A tyrosine at the end of a strand, with a second tyrosine on a neighbouring helix, marks one end of this site on a YbgC/FadM family acyl-CoA thioesterase from Alphaproteobacteria. The binder is a 78-residue minibinder. All structures and binding effects here come from computation, not experiment.

Target sequence: MSEASPDHRAHVYPLRVYYEDTDAAGIVYYANYLRYAERARTEMMRAMGFSSSAIMAHDGIALGVRRCNVEYQRPAKLDDELRVETCVEKVGGASVDLCQIVRRDAETLVVMDVKLGCMALDGGAARLPAAVRQAFEEHTVDEAKE

Starting binder sequence: GDADEWEVLSAEVFTDDDGDRVLHAAFRPAGTDDPAVVIAMRLRRDGDRVTLTIEFDFDGAARYTADVIAAALELLER

Here is the predicted structure of the unmutated complex.
Amino acid sequence: MSEASPDHRAHVYPLRVYYEDTDAAGIVYYANYLRYAERARTEMMRAMGFSSSAIMAHDGIALGVRRCNVEYQRPAKLDDELRVETCVEKVGGASVDLCQIVRRDAETLVVMDVKLGCMALDGGAARLPAAVRQAFEEHTVDEAKE
Amino acid sequence: GDADEWEVLSAEVFTDDDGDRVLHAAFRPAGTDDPAVVIAMRLRRDGDRVTLTIEFDFDGAARYTADVIAAALELLER
């Protein structure tokens, strides 16, 4: 039996669904799950020792989404308590592949595969700064035979 | 707030042979000379499951990702 271990591989970002997140039927707009995911990535990087503003100021780069695959399995609703679980799957020279899952209790609501790209603030692709790449590599989920 | 409105420079929305809703679009924050944010989206419905695939042209897109996606989804829903 294989289980993800949140204590060394996944970052957890908790949140509650507010009125502003939902449509007239009380369910979360599709785009807002991507906003939740962005906040979760930001908090994961802060836990790794990196703020977005510091990386921009010191390294002249930003991380942005290059591609994303989102599977909407079940909707979140007003007042739900959610968690966004973020795992690092692969680290390249200029990119990071993440899996981000929105959960309500034990229930999976949305699964996202996200490829982040590193870009120079003055345009064009850039390599990940060594310290940033190393931190992501230390948090990469190993493929275990379990 | 800042550049909250988006100008649509181009948009092509269609339903392909498999029934997927497809968008190819370019956006710019309204009232600016910023480089265009180019986006491709594919929305697939398979029973109760909905899958969204998104790609960005990397030039200039990083800071605007969520807002551009929201604007693009509004175009797909029309």
């Amino acid at each position: 039996m294989s289980e993800a271990s949140p204590d060394h591989r996944a970052h957890v970002y908790p949140l509650r669904v507010y009125y502003e997140d939902t449509d007239a039927a009380g369910i979360v707009y599709y785009a807002n799950y991507l906003r939740y995911a962005e906040r979760a990535r930001t908090e994961m990087m802060r836990a790794m020792g990196f703020s977005s503003s510091a990386i921009m100021a010191h390294d002249g780069i930003a991380l942005g989404v290059r591609r994303c695959n989102v599977e909407y399995q079940r909707p979140a609703k007003l007042d739900d308590e959610l968690r966004v679980e973020t795992c690092v799957e692969k680290v390249g020279g200029a990119s990071v592949d993440l899996c981000q899952i929105v959960r309500r209790d034990a229930e999976t609501l949305v699964v996202m595969d996200v490829k982040l790209g590193c870009m120079a603030l003055d345009g064009g692709a850039a390599r990940l700064p060594a310290a940033v790449r190393q931190a992501f590599e230390e948090h990469t989920v190993d493929e275990a035979k379990e | 707030g800042d550049a909250d409105e988006w100008e649509v420079l181009s948009a092509e929305v269609f339903t392909d042979d498999d029934g997927d809703r497809v968008l190819h679009a370019a956006f710019r924050p309204a009232g600016t000379d910023d480089p265009a944010v180019v986006i491709a989206m594919r929305l697939r419905r398979d029973g109760d499951r909905v899958t969204l695939t998104i790609e960005f042209d990397f030039d200039g897109a990083a800071r605007y990702t969520a807002d551009v996606i929201a604007a693009a989804l509004e175009l797909l829903e029309r």

Residues named by letter and number belong to the target unless marked otherwise, and mutated positions always belong to the binder. The binder's fourth strand pairs with the target strand running from R66 to Y72, while its helix lies against Y30, A31, L34 and R35. Each trial modifies the working design, the best so far, which changes only when a variant improves on it.

Trial 1 changes F to Y at strand position 56 and G to N at loop position 60. The phenylalanine rests on V65, and the glycine grazes M119. Predicted binding is worse than that of the working design. Contacts are essentially unchanged, though the added hydroxyl may be unwelcome near the nonpolar V65.

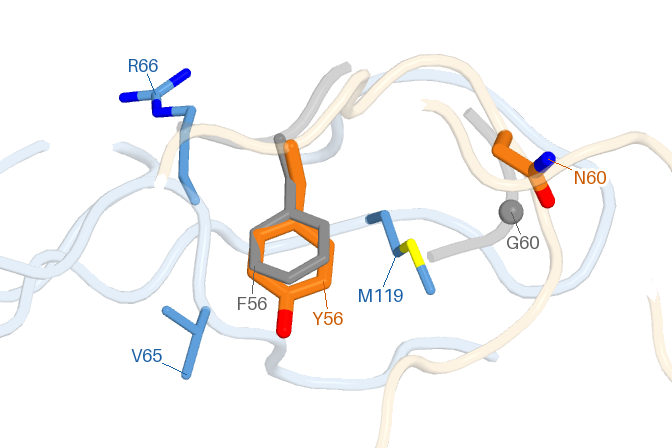
F to Y at position 56 and G to N at position 60, with target V65, R66 and M119; old side chains are gray, new ones orange and target residues blue. In every panel, a dashed line is a polar contact in that particular model; a bond that most other predictions lack is treated as absent in the text.

Trial 2 changes L to V at position 52 and F to W at position 56, strand residues that lie against Y72 and V65, respectively. The variant is predicted to underperform the working design. Both contacts persist, tryptophan also reaches R66, and binder E77 meets Y30. Valine may fill too little space, or tryptophan too much.

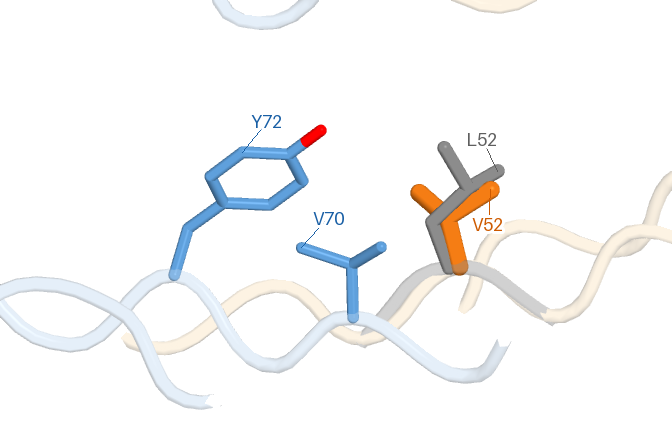
L to V at position 52, with target V70 and Y72.

Trial 3 changes A to P at position 62, R to D at position 63 and A to V at position 66. The first skims L63 and G64 from a loop, the second has no lasting contact, and the third meets R35 from the helix. One would expect this variant to bind about as tightly as the working design. Proline reaches M119 and valine adds L34 and E38, without net benefit.

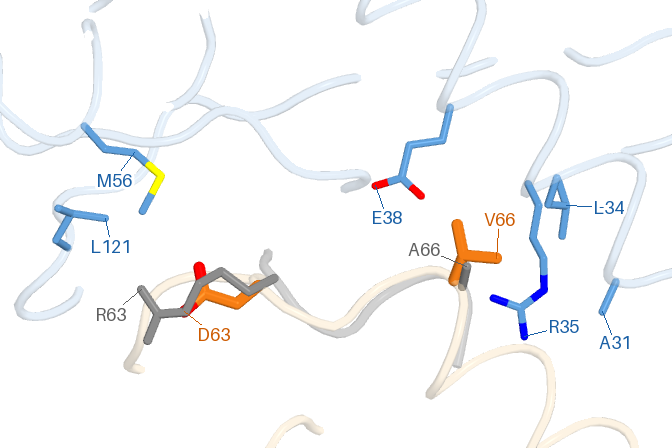
A to V at position 66 and R to D at position 63, with target A31, L34, R35, E38, M56 and L121.

Trial 4 changes V to L at position 50 and L to Q at position 52. Both strand residues lean on Y72, and the valine also on Y30. Predicted binding is much lower. Backbone pairing survives and glutamine hydrogen-bonds to Y72, but a polar amide probably suits this hydrophobic patch poorly. Binder R49 also loses its packing against E71.

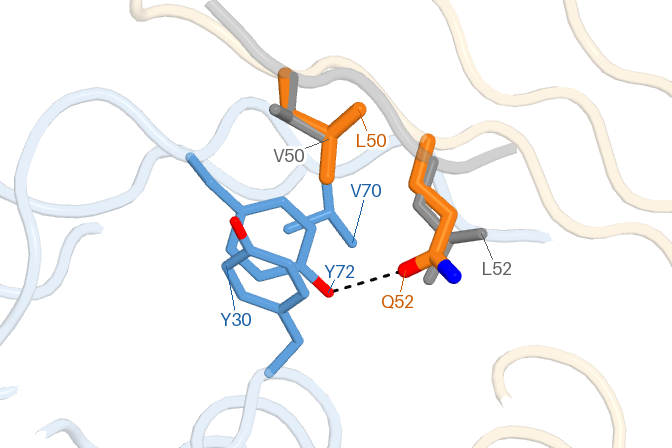
V to L at position 50 and L to Q at position 52, with target Y30, V70 and Y72.

Trial 5 changes V to M at position 50, which contacts both tyrosines, and T to M at helix position 65, which contacts V65. Modelled binding is worse than the working design's. The methionines keep the same partners, so contacts offer no explanation, although both old residues are more compact and less flexible.

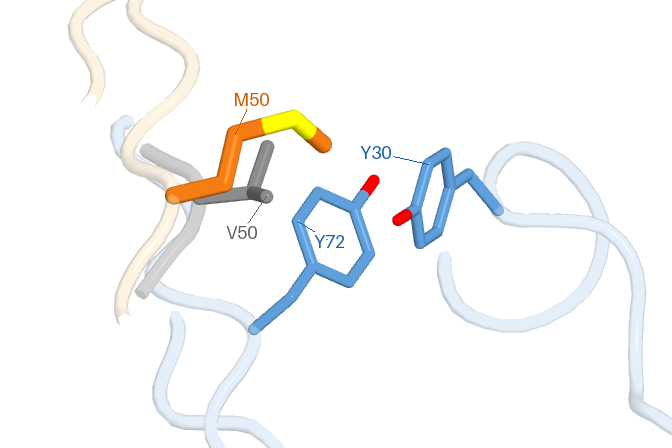
V to M at position 50, with target Y30 and Y72.

Trial 6 changes L to N at position 52, R to E at position 63 and L to A at position 73. The first leucine touches Y72, the arginine has no steady partner, and the second leucine covers Y30 and A31 from the helix. The variant underperforms in the prediction. Both leucines' side-chain contacts disappear, as does that of binder F56 with V65, suggesting a loss of hydrophobic burial.

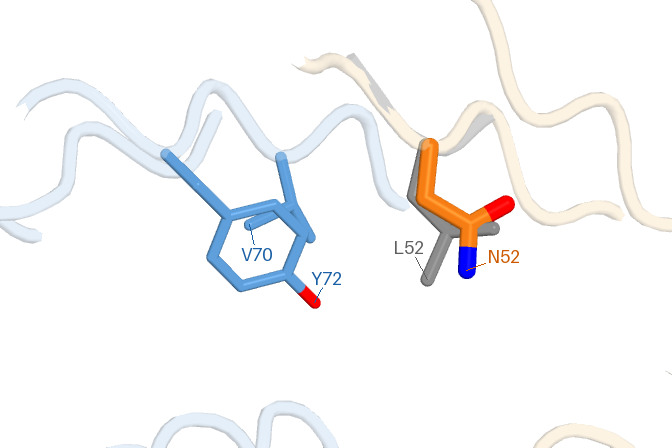
L to N at position 52, with target V70 and Y72.

Trial 7 changes L to H at position 52, F to V at position 58 and D to N at position 59. The leucine pairs with the V70 backbone, the loop phenylalanine rests on M119, and the aspartate brushes M119 and G124. One would expect far weaker binding. Histidine hydrogen-bonds to Y30 and pairs with Y72 instead of V70, while valine leaves M119 and pairs with R66. The strand appears to have shifted out of its original alignment.

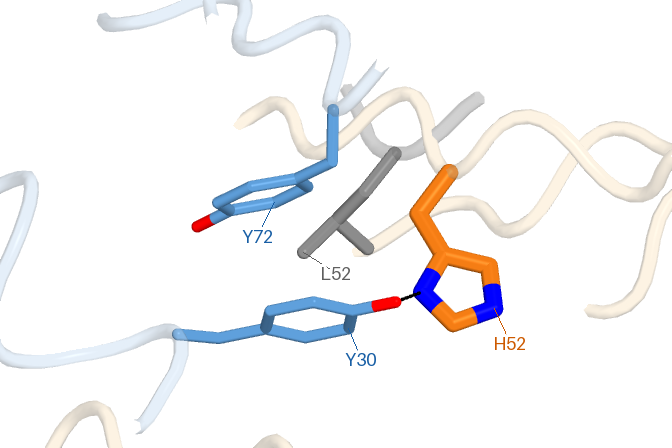
L to H at position 52, with target Y30 and Y72 and the old binder laid onto the new pose.

Trial 8 changes F to W at position 58, next to M119, and I to F at helix position 69, next to L34. Computed binding holds roughly steady. Both partners are retained and tryptophan adds R66, so these sites seem to accommodate larger aromatic groups.

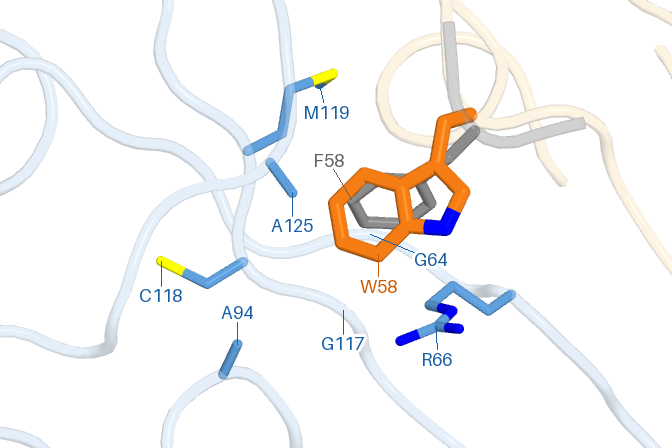
F to W at position 58, with target G64, R66, A94, G117, C118, M119 and A125.

Trial 9 changes T to E at position 51, I to M at position 54 and L to G at position 73. The threonine skims N69 to E71, the isoleucine pairs with the C68 backbone, and the leucine covers Y30 and A31. Predicted binding is worse than that of the working design. Glutamate replaces binder T53 as the hydrogen-bond partner of N69, and methionine reaches L34. Glycine, however, gives up the leucine's packing and may destabilize the helix.

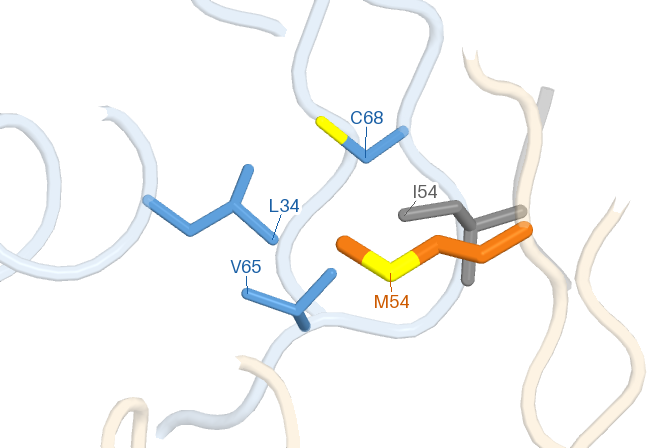
I to M at position 54, with target L34, V65 and C68.

Trial 10 changes R to V at position 49, D to S at position 59 and L to A at position 73. The arginine forms a salt bridge with E71, the aspartate lies loosely near M119, and the leucine contacts Y30 and A31. The variant is predicted to underperform. Valine still touches E71 but cannot pair with its charge, and alanine scarcely reaches A31. Either loss could be responsible.

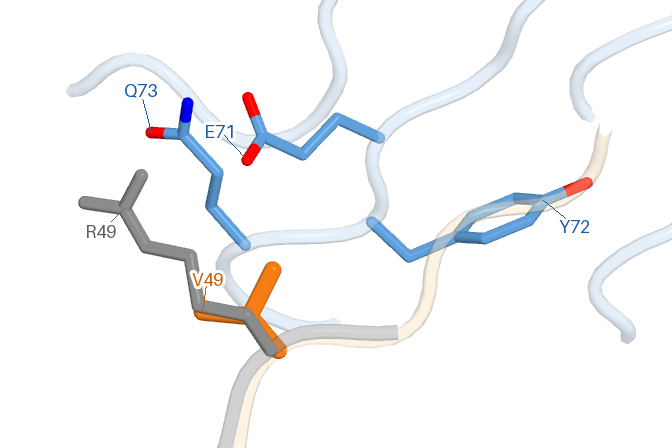
R to V at position 49, with target E71, Y72 and Q73.

Trial 11 changes A to L at position 61, A to K at position 70 and L to D at position 73. The alanines graze M119 and the A31/R35 pair, respectively, and the leucine sits on Y30 and A31. One would expect much weaker binding. The new leucine finds L121, but aspartate brings charge to a nonpolar contact and hardly engages it. Lysine may also be repelled by R35.

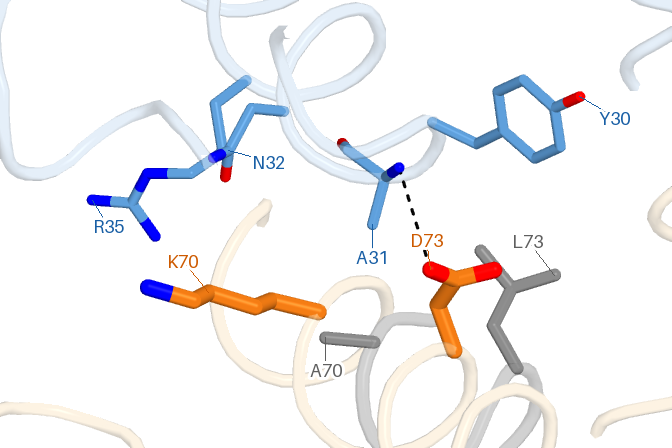
L to D at position 73 and A to K at position 70, with target Y30, A31, N32 and R35.

Trial 12 changes L to M at position 52, beside Y72, and F to L at position 58, beside M119. Modelled binding is lower. Methionine adds packing with V70, while leucine trades M119 for R66. Losing the ring at 58 or leucine's branched shape at 52 could explain the decline.

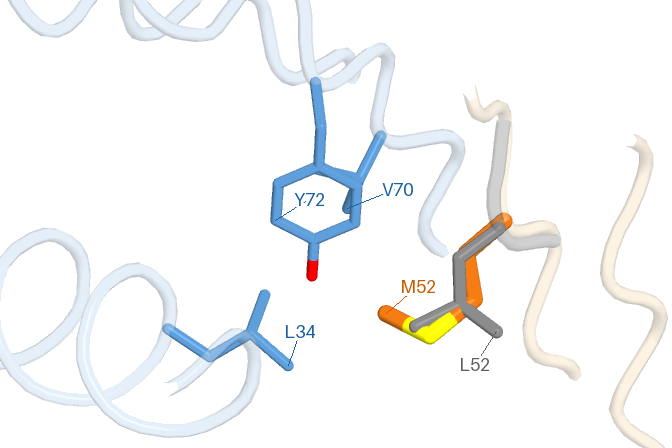
L to M at position 52, with target L34, V70 and Y72.

Trial 13 changes F to L at position 56, which contacts V65 and pairs with the R66 backbone, and D to P at position 59, which brushes M119 and G124. Predicted binding is better, and the variant becomes the working design. Leucine keeps both interactions, proline skims G123 and G124, and binder A62 settles against target A62. A smaller aliphatic group may fit V65 better, or proline may stiffen the loop.

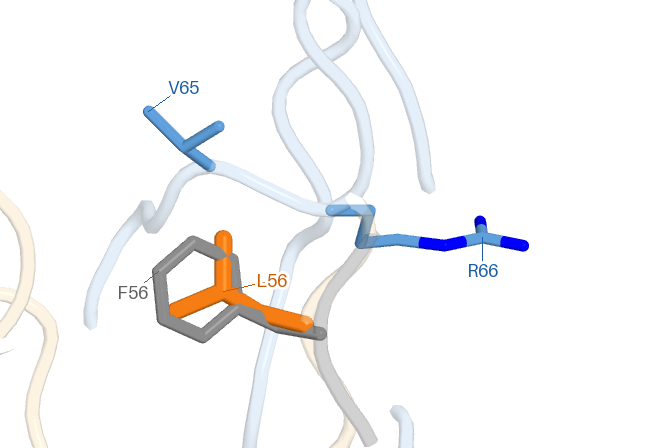
F to L at position 56, with target V65 and R66.

Trial 14 changes F to L at position 27, F to W at position 58 and A to P at position 62. Position 27 has no steady target contact, position 58 now only grazes V65 and M119, and position 62 touches A62 and L63. The variant is predicted to outperform the working design and replaces it. Tryptophan hydrogen-bonds to the V65 backbone, which phenylalanine's ring cannot do. Proline meets G64 and M119, and binder A61 reaches L121. Both interface mutations appeared in earlier neutral trials, so their value may depend on context.

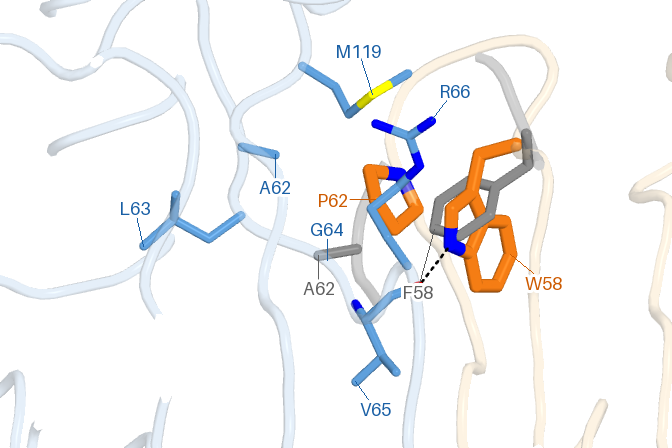
A to P at position 62 and F to W at position 58, with target A62, L63, G64, V65, R66 and M119.

Trial 15 changes R to G at position 45, R to K at position 49 and L to D at position 73. The first arginine skims Y30 from the third strand, the second engages E71 and Q73, and the leucine contacts A31. One would expect weaker binding. Lysine preserves the salt bridge, but glycine and aspartate make no steady contact, again suggesting a need for nonpolar bulk at 73.

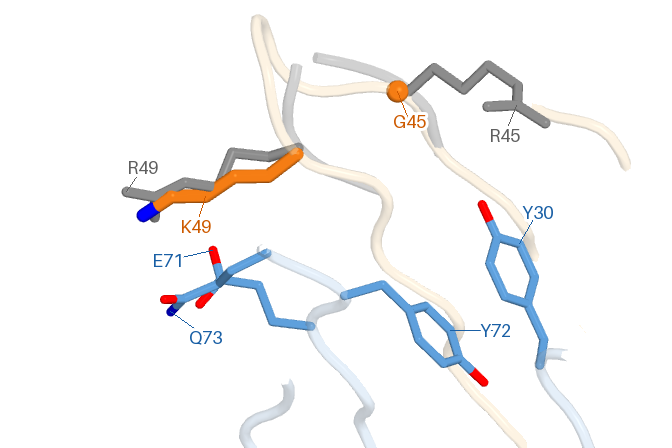
R to K at position 49 and R to G at position 45, with target Y30, E71, Y72 and Q73.

Trial 16 changes I to W at position 54, A to Q at position 66 and D to E at position 67. The isoleucine lies against C68, the alanine touches R35, and the aspartate forms a salt bridge with R35. Computed binding is lower. Tryptophan spreads onto L34 and V65, but binder L56, W58 and T65 all lose their hold on V65, perhaps through crowding. The salt bridge also disappears.

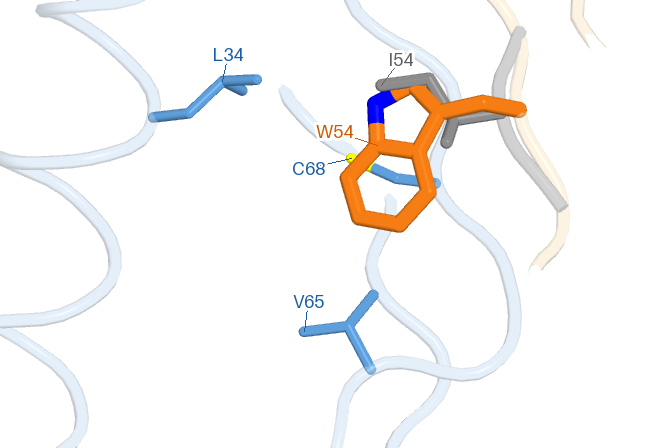
I to W at position 54, with target L34, V65 and C68.

Trial 17 changes L to Y at position 52, T to W at position 53 and L to Y at position 56. The leucines contact Y72 and V65, and the threonine grazes C68 and N69. Predicted binding is far worse than the working design's. The tyrosines find side-chain contacts, but the backbone hydrogen bonds to V70 and R66 vanish, as does that of binder W58 to V65. The bulky rings probably pry the strands apart.

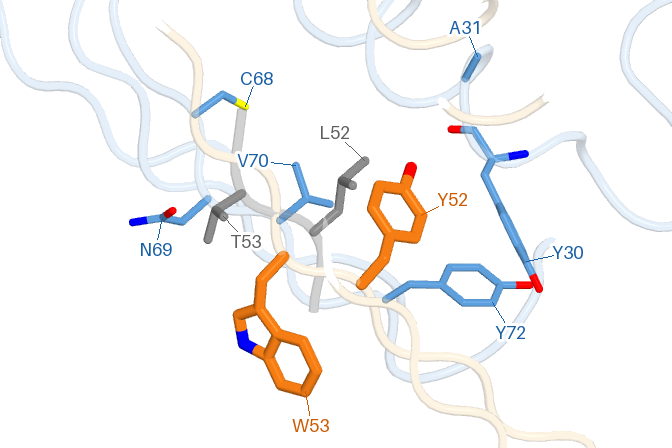
L to Y at position 52 and T to W at position 53, with target Y30, A31, C68, N69, V70 and Y72.

Trial 18 changes P to T at position 59, D to N at position 67 and E to T at position 77. The proline and glutamate only brush G123 and Y30, while the aspartate pairs with R35. The variant is predicted to perform like the working design. Asparagine hydrogen-bonds to R35 and binder A66 engages E38, so the charge at 67 appears dispensable.

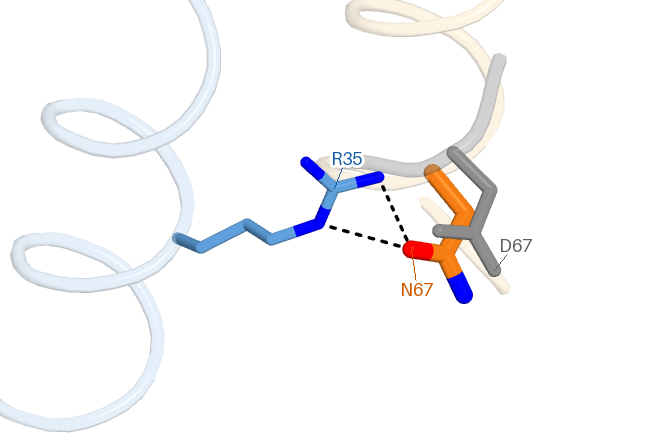
D to N at position 67, with target R35.

Trial 19 changes Y to R at position 64, D to S at position 67 and E to L at position 77. The loop tyrosine has no steady partner, the aspartate forms the R35 salt bridge, and the glutamate skims Y30. One would expect tighter binding, and the variant becomes the working design. Serine only grazes R35 and the other new residues make no lasting contact, so the gain is not directly explained. Binder L73 does regain Y30, possibly through a small adjustment of the helix.

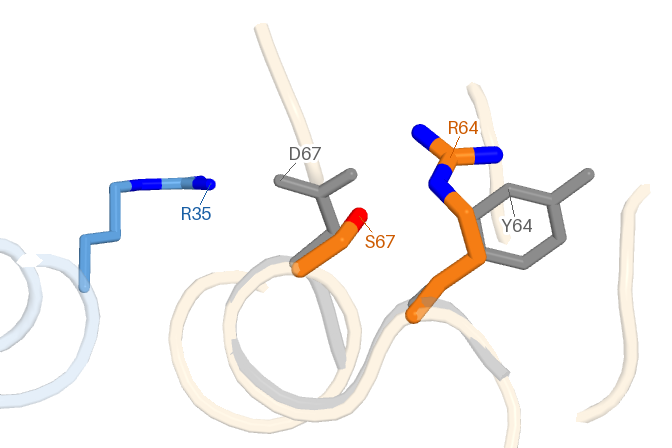
D to S at position 67 and Y to R at position 64, with target R35.

The best design overall carries the mutations of trials 13, 14 and 19 and is predicted to bind far better than the starting design. In its confidently modelled interface, binder D2 supplies a salt bridge to R35.

Final binder sequence: GDADEWEVLSAEVFTDDDGDRVLHAALRPAGTDDPAVVIAMRLRRDGDRVTLTIELDWPGAPRRTASVIAAALELLLR

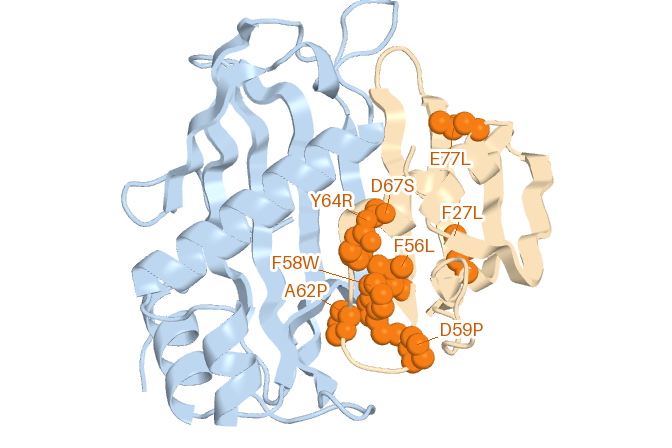
The final complex, with the target pale blue, the binder pale orange and side chains that differ from the start as orange spheres.

The predictions favor a binder that pairs its backbone at positions 50, 52, 54 and 56 with Y72, V70, C68 and R66. These positions suit moderate aliphatic side chains, here valine, leucine, isoleucine and leucine, with a positive residue at 49 facing E71. In the loop, tryptophan at 58 and proline at 62 are favored in combination, engaging the V65 backbone and M119. The helix needs nonpolar bulk at 69 against L34 and leucine at 73 against Y30 and A31, whereas 67 need not be acidic. Although no mutation was tested alone, the predictions argue against polar residues at 52, bulky rings along the paired strand, and small or charged residues at 73.